The target is a protein of bacterial toluene monooxygenase, possibly a single domain. The binding site centers on a loop, flanked by neighboring strands and helices, that the helices of a 69-residue minibinder lie against.

Target sequence: MNPIENAGFTHVGPVLESSETARGIVRAIQSLNPEVEIYDHGAYLRVLAPQRCVVTRIAIERTLGRTFHLPSDLECVMPSFKGQFFVNESEARWTAGNT

Starting binder: EITLEKIKKIAKLFKQRRKELSGNEKIQVKLFFRHLNEDEKNGIKFSVYQEFLKDMSNSELFKEVLKEV

Backbone model:
Amino acid sequence: MNPIENAGFTHVGPVLESSETARGIVRAIQSLNPEVEIYDHGAYLRVLAPQRCVVTRIAIERTLGRTFHLPSDLECVMPSFKGQFFVNESEARWTAGNT
Amino acid sequence: EITLEKIKKIAKLFKQRRKELSGNEKIQVKLFFRHLNEDEKNGIKFSVYQEFLKDMSNSELFKEVLKEV
Repeated sequence: MNPIENAGFTHVGPVLESSETARGIVRAIQSLNPEVEIYDHGAYLRVLAPQRCVVTRIAIERTLGRTFHLPSDLECVMPSFKGQFFVNESEARWTAGNT
Repeated sequence: EITLEKIKKIAKLFKQRRKELSGNEKIQVKLFFRHLNEDEKNGIKFSVYQEFLKDMSNSELFKEVLKEV
């Protein structure tokens, strides 16, 4: 039996409404999560990393060239996500439900 | 099919059962309500709501809510 299939979602991350802000967040995620896959559906972007996806406020600010506030500015463009979501002023994470 | 009326009914049922939501589910539902409200002002993005339905598919409470819709 495959524990990942029975423990829930194996790939995790946000759904982001397409925008310049969302593309900056994606670039920051790509810089911190080398196995991440980005699926562009036009109106939105599906972001999926195996087991864990992490992004920091500072990485996002570097890609946008302006201030960015967690969690509020992320939640403004993130209608949904896969995985367990944890966020503070410094970083956001999505993790798989298995150990 | 997902319609505006079904989305609003889902939102109402989640409000009624708020105490049963886990911490993660509360966040997912909060985002759903926020973006539902914004879409009523600016139009409906049904494909994004389809992604919400997929992302909630492992929630037992969500499965129960869908049975009532």

All structures and binding effects here are computed rather than measured, and may be mistaken.

Initially, binder helix 2 runs along target E75 to F85, while helix 3 meets target Y44, R46 and P79 to K82. Substitutions are always in the binder, and their contact partners are in the target. Each round is compared with the baseline, the best design so far, and its substitutions are kept only if it ranks better.

## Round 1

K30R, E38K, F52V and N58E alter the starting design. Binder K30 pairs with target E75, E38 has no steady partner, F52 grazes S80, and N58 grazes G8 and F9.

The variant ranks better and becomes the baseline. R30 keeps its salt bridge, K38 and E58 form new ones with target E17 and K82, and V52 packs against P79 and S80. Charge matching and a closer fit probably share the credit.

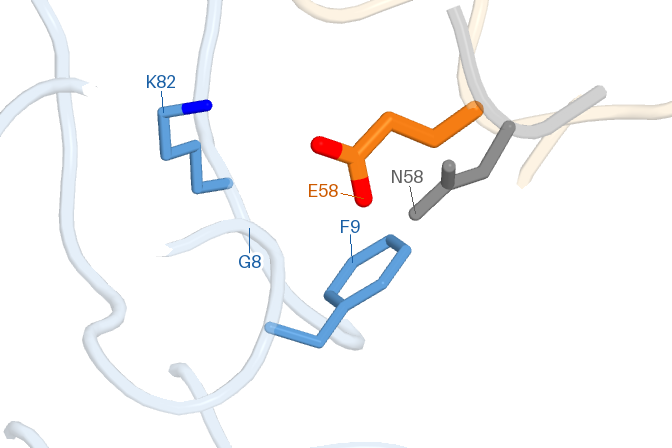
N58E near target G8, F9 and K82, with the old side chain gray, the new one orange and target residues blue. Dashes in these pictures mark polar contacts in a single prediction; the description keeps to bonds found in a majority of the models.

## Round 2

I27A, L31T and E51Q change residues that contact target F81 and F85, E75, P79 and F81, and Y44 and R46, respectively.

Predicted binding is far worse. A27 loses F85, T31 reaches neither P79 nor F81, and Q51 gives up the R46 salt bridge. Reduced hydrophobic cover of the target phenylalanines is a plausible cause.

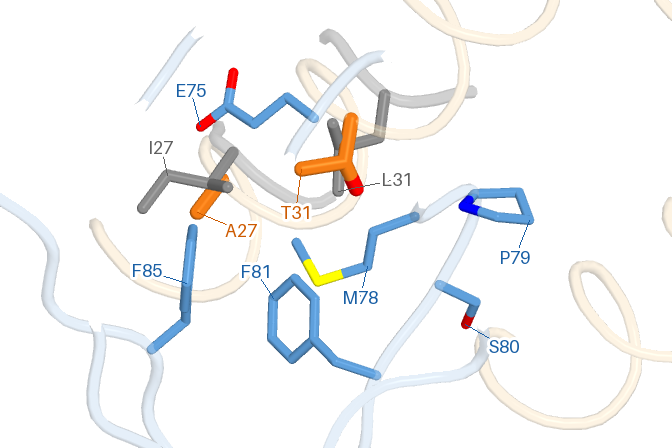
L31T and I27A beside target E75, P79, F81 and F85.

## Round 3

This round combines Q28R, R30A, V48A and E58L. Binder Q28 rests on target F81 and V48 on Y44 and P79, while R30 and E58 pair with E75 and K82.

It ranks far worse. R28 adds backbone hydrogen bonds and L58 finds target F9, but these apparently cannot offset losing the salt bridges and position 48's contact with P79.

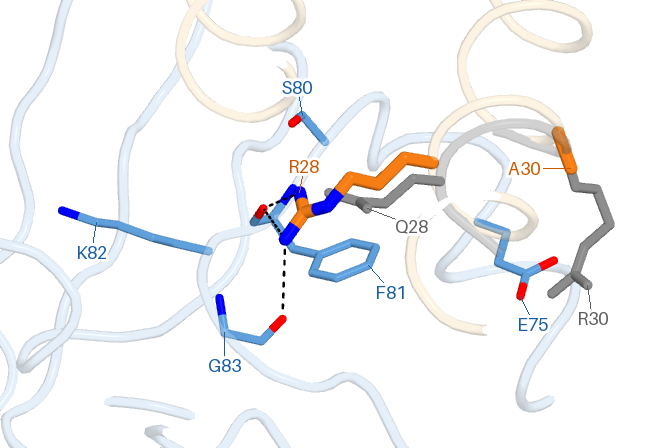
Q28R and R30A near target E75, F81 and G83.

## Round 4

R34M, K54F and E58Q remove binder charges that engage target E75, N6 and K82, respectively.

The design is predicted to bind worse. M34 still lies against E75, but F54 and Q58 only brush the target. The lost polar interactions may matter collectively.

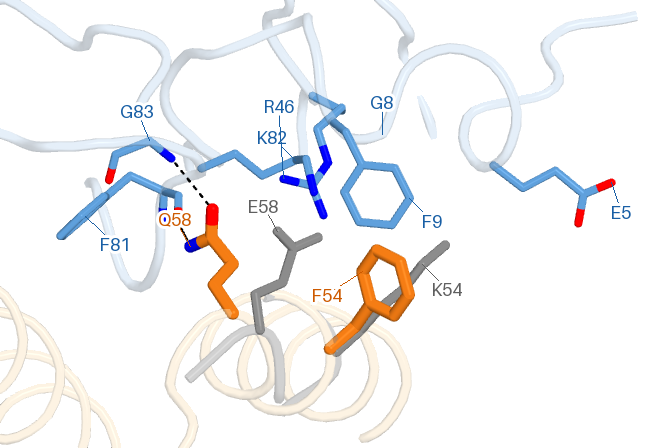
E58Q and K54F near target R46, F81 and K82.

## Round 5

The substitutions are Q28E, L31E, V48L and E58Q. Binder Q28 and L31 share target F81, V48 touches Y44 and P79, and E58 pairs with K82.

The result ranks far worse, with no reliable bound structure. One suspect is E31, which would put a negative charge between hydrophobic residues and target E75.

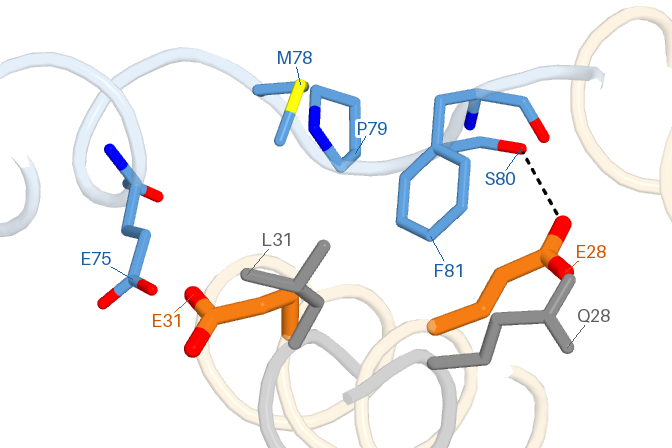
L31E and Q28E with target E75, P79 and F81.

## Round 6

L31E is joined by V48E and E58K, replacing residues that cover target P79 (L31 and V48) and pair with K82 (E58).

Binding is predicted to be far worse, and the binder cannot be placed confidently. Burying acids is generally costly, and K58 could repel target K82.

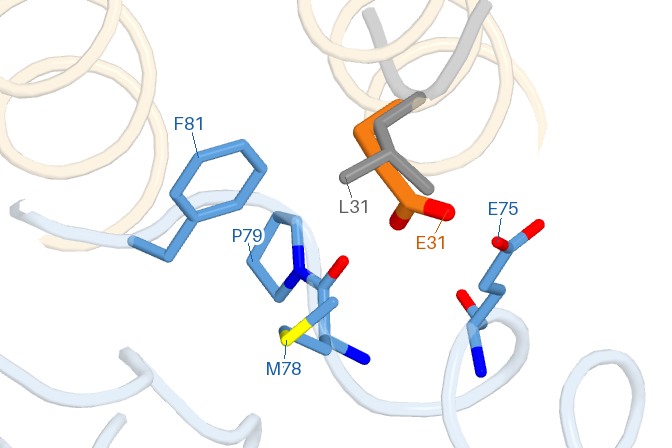
L31E, overlaid on the baseline pose, near target E75, P79 and F81.

## Round 7

Q28M, K38R and K54E affect contacts with target F81, E17 and N6, respectively.

The ranking is essentially unchanged, so the baseline stays. M28 still covers F81, and R38 keeps the salt bridge while adding a hydrogen bond to the C76 backbone. E54 has no steady partner, suggesting that the N6 contact is dispensable here.

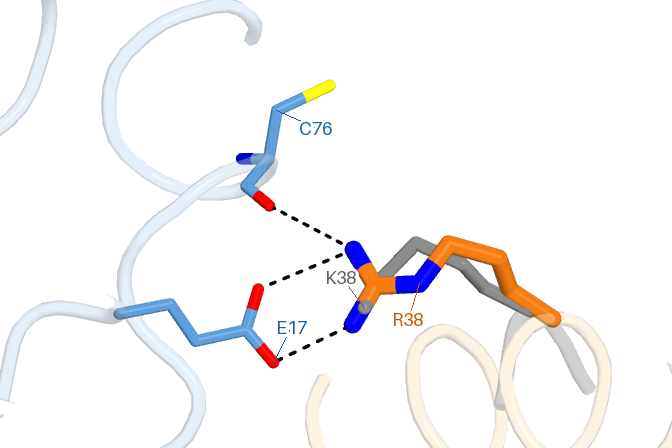
K38R beside target E17 and C76.

## Round 8

N24V, R30Y, E51K and E58D come together. Binder N24 hydrogen bonds to the target backbone at G83 and F85, and the others pair with E75, R46 and K82.

This variant ranks far worse and has no dependable pose. Valine cannot make asparagine's side-chain hydrogen bonds, and K51 would face a like charge, but the cause is unresolved.

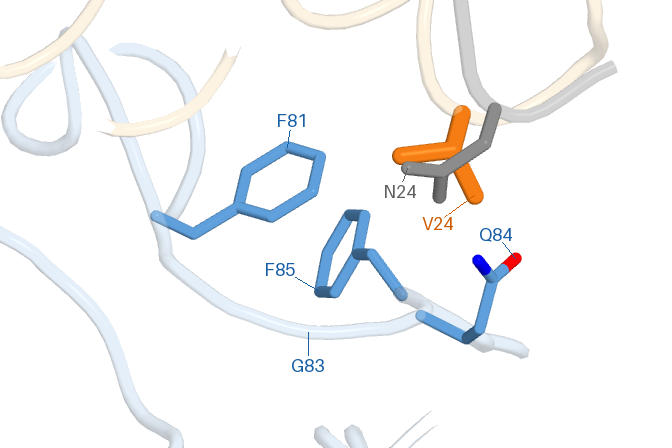
N24V, overlaid on the baseline pose, near target F81, G83, Q84 and F85.

## Round 9

N24P, I27M, R34S and H35Y all fall in helix 2. N24 and I27 meet the target around F81 and F85, R34 pairs with E75, and H35 nests against C76 to P79 with backbone hydrogen bonds.

The prediction is for far worse binding. M27 preserves its packing, but P24 and S34 disengage, and Y35 turns toward target E17. Losing the backbone anchors probably contributes.

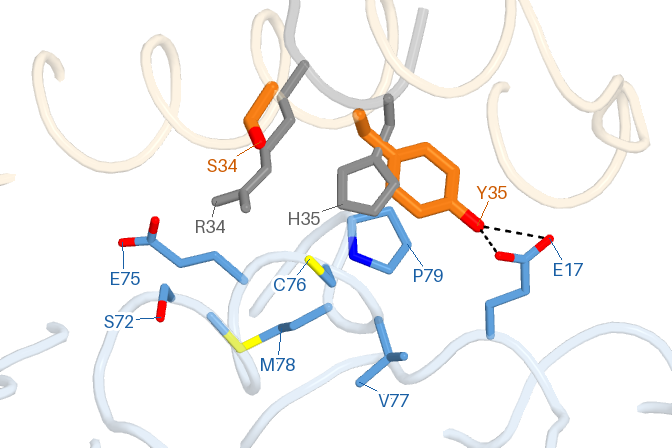
H35Y and R34S near target E17 and E75 to P79.

## Round 10

Next are I27V, L31G, R34L and V48M. Binder I27 and L31 share target F81, R34 pairs with E75, and V48 touches Y44 and P79.

The design ranks worse. V27 keeps its partners and M48 also reaches E17, while G31 and L34 make only glancing contact. The gap left by glycine is a likely cost.

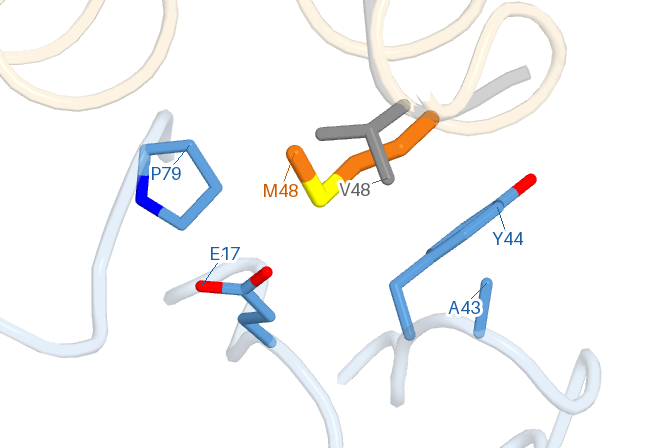
V48M beside target E17, Y44 and P79.

## Round 11

Q16E, R34I, S47E and V48L are tested together. Binder Q16 has no steady contact, R34 pairs with target E75, S47 grazes A43 and Y44, and V48 covers Y44 and P79.

Predicted binding stays about level, and nothing is kept. I34 loses the salt bridge, E47 settles against Y44, and L48 keeps valine's partners. These effects may be small or may cancel.

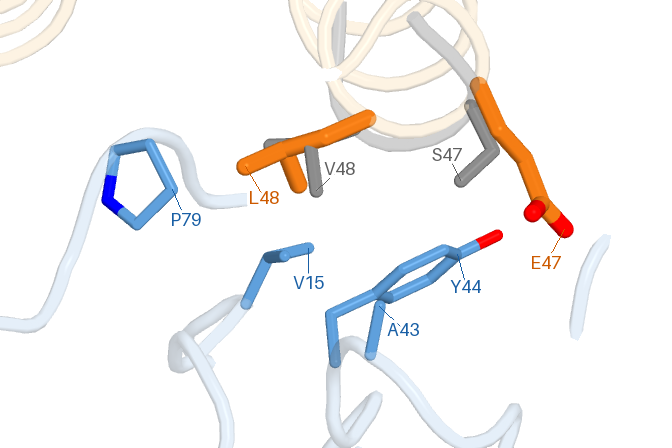
V48L and S47E near target A43, Y44 and P79.

## Round 12

Q28M, L31Y, V52I and K54R change residues touching target F81 (Q28 and L31), P79 and S80 (V52), and N6 (K54).

The combination ranks far worse. M28 and I52 retain their partners and R54 disengages. Y31 leaves F81 and hydrogen bonds to E17, while binder H35 loses its hold on E75 and C76, so tyrosine may be too bulky here.

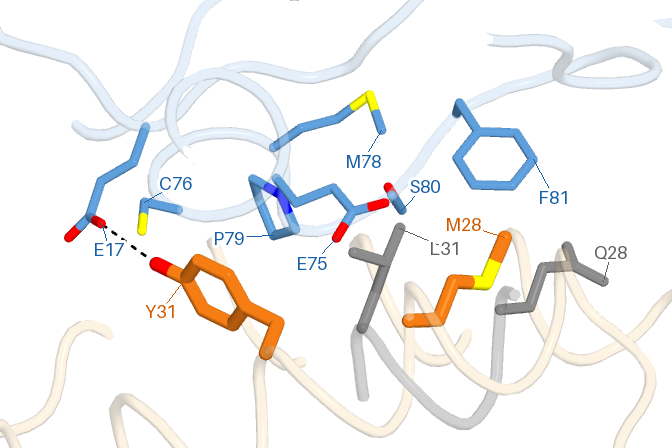
L31Y and Q28M near target E17, P79 and F81.

## Round 13

The substitutions are F14L, V48L and E51A. Binder F14 has no steady target contact, V48 covers Y44 and P79, and E51 rests on Y44 while pairing with R46.

This design is predicted to bind better and becomes the baseline. L48 extends to target E17, A51 stays on Y44, and binder K45 now pairs with E17. Alanine may leave room for leucine, outweighing the lost salt bridge, although L14 could also help indirectly.

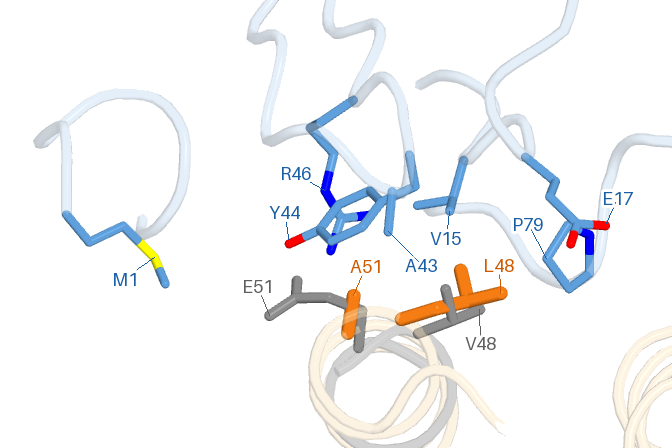
V48L and E51A near target E17, Y44, R46 and P79.

## Round 14

Q28A, D39A and S47P follow. Binder Q28 packs against target F81 and hydrogen bonds to its backbone, D39 lies near the like-charged E17, and S47 grazes A43 and Y44.

The variant ranks far worse despite shedding that repulsion. A28 scarcely reaches F81, and proline may disturb helix 3.

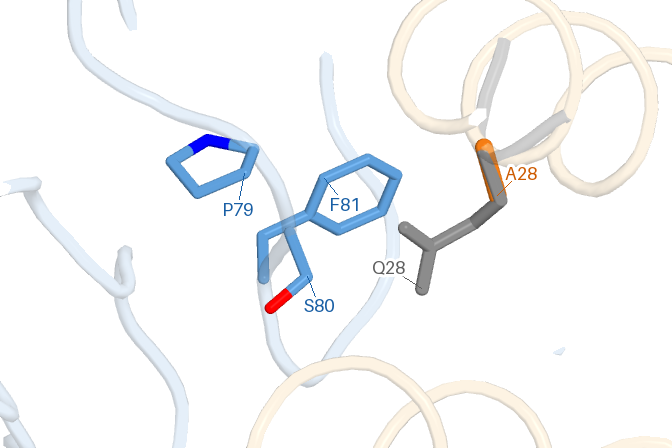
Q28A beside target P79, S80 and F81.

## Round 15

R30I, L48K and A51E replace the salt bridge to target E75 and both residues packed against Y44.

Far worse binding is predicted. E51 regains target R46, and K48 pairs with E17 but leaves Y44, while binder K45 loses E17. I30 has no steady partner. The new salt bridges apparently do not repay these losses.

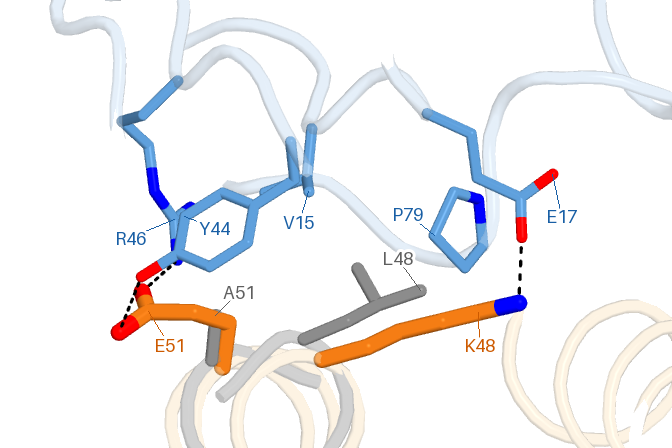
L48K and A51E near target E17, Y44, R46 and P79.

## Round 16

This round makes Q28S, F32Y, K38E and D55M. Binder Q28 holds target F81, F32 grazes P79, K38 pairs with E17, and D55 engages R46, S80 and K82.

It ranks far worse, and no trustworthy pose emerges. Removing D55's polar network and placing an acid near target E17 are both plausible causes.

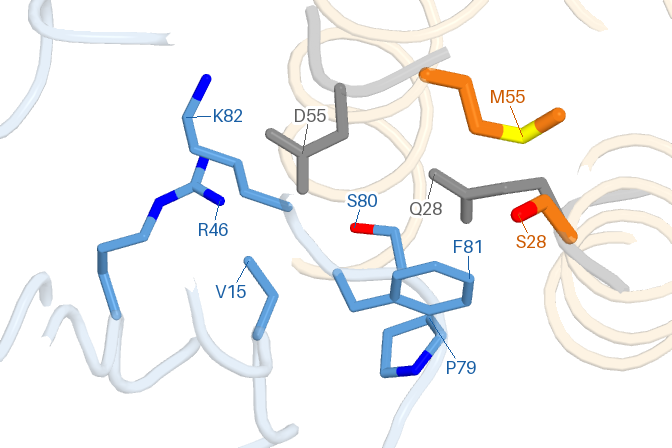
D55M and Q28S, overlaid on the baseline pose, near target R46, S80, F81 and K82.

## Round 17

R30N, D39N, L48V and K54R are combined. Binder R30 pairs with target E75, D39 neighbors E17, L48 covers E17, Y44 and P79, and K54 hydrogen bonds to E5 and N6.

The outcome is far worse predicted binding. N30 loses its salt bridge, V48 no longer reaches E17, and R54 approaches the positive R46 and K82. Each may contribute.

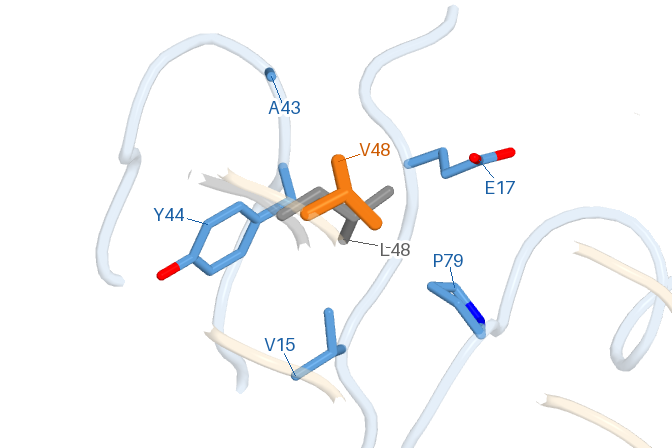
L48V near target E17, A43, Y44 and P79.

## What the predictions favor

The best design, from round 13, carries F14L, K30R, E38K, V48L, E51A, F52V and N58E. It ranks far better than the start and has a confidently modelled interface.

Final binder: EITLEKIKKIAKLLKQRRKELSGNEKIQVRLFFRHLNKDEKNGIKFSLYQAVLKDMSESELFKEVLKEV

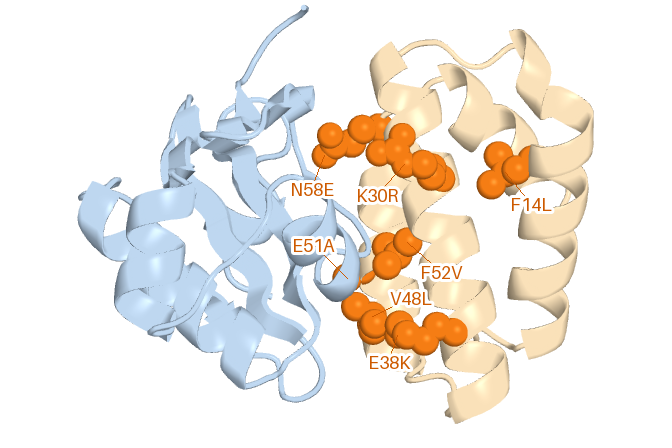
The final complex, with the target pale blue, the binder pale orange and side chains that differ from the start as orange spheres.

No substitution was tested alone, so these preferences are inferences. The predictions favor aliphatic cover of target Y44, P79, F81 and F85 by binder I27, L31, L48 and V52, with a small residue at 51 beside L48. Binder N24 and H35 anchor the target backbone, and position 28 favors a long, uncharged side chain against F81.

Around this core, the predictions favor basic residues at binder 30, 38 and 45 facing target E75 and E17, and acids at 55 and 58 facing R46 and K82. Positions 34 and 54 appear more tolerant. They disfavor shrinking or charging L31, placing tyrosine at 31 or 35, charging position 48, and removing the positive charge at 30.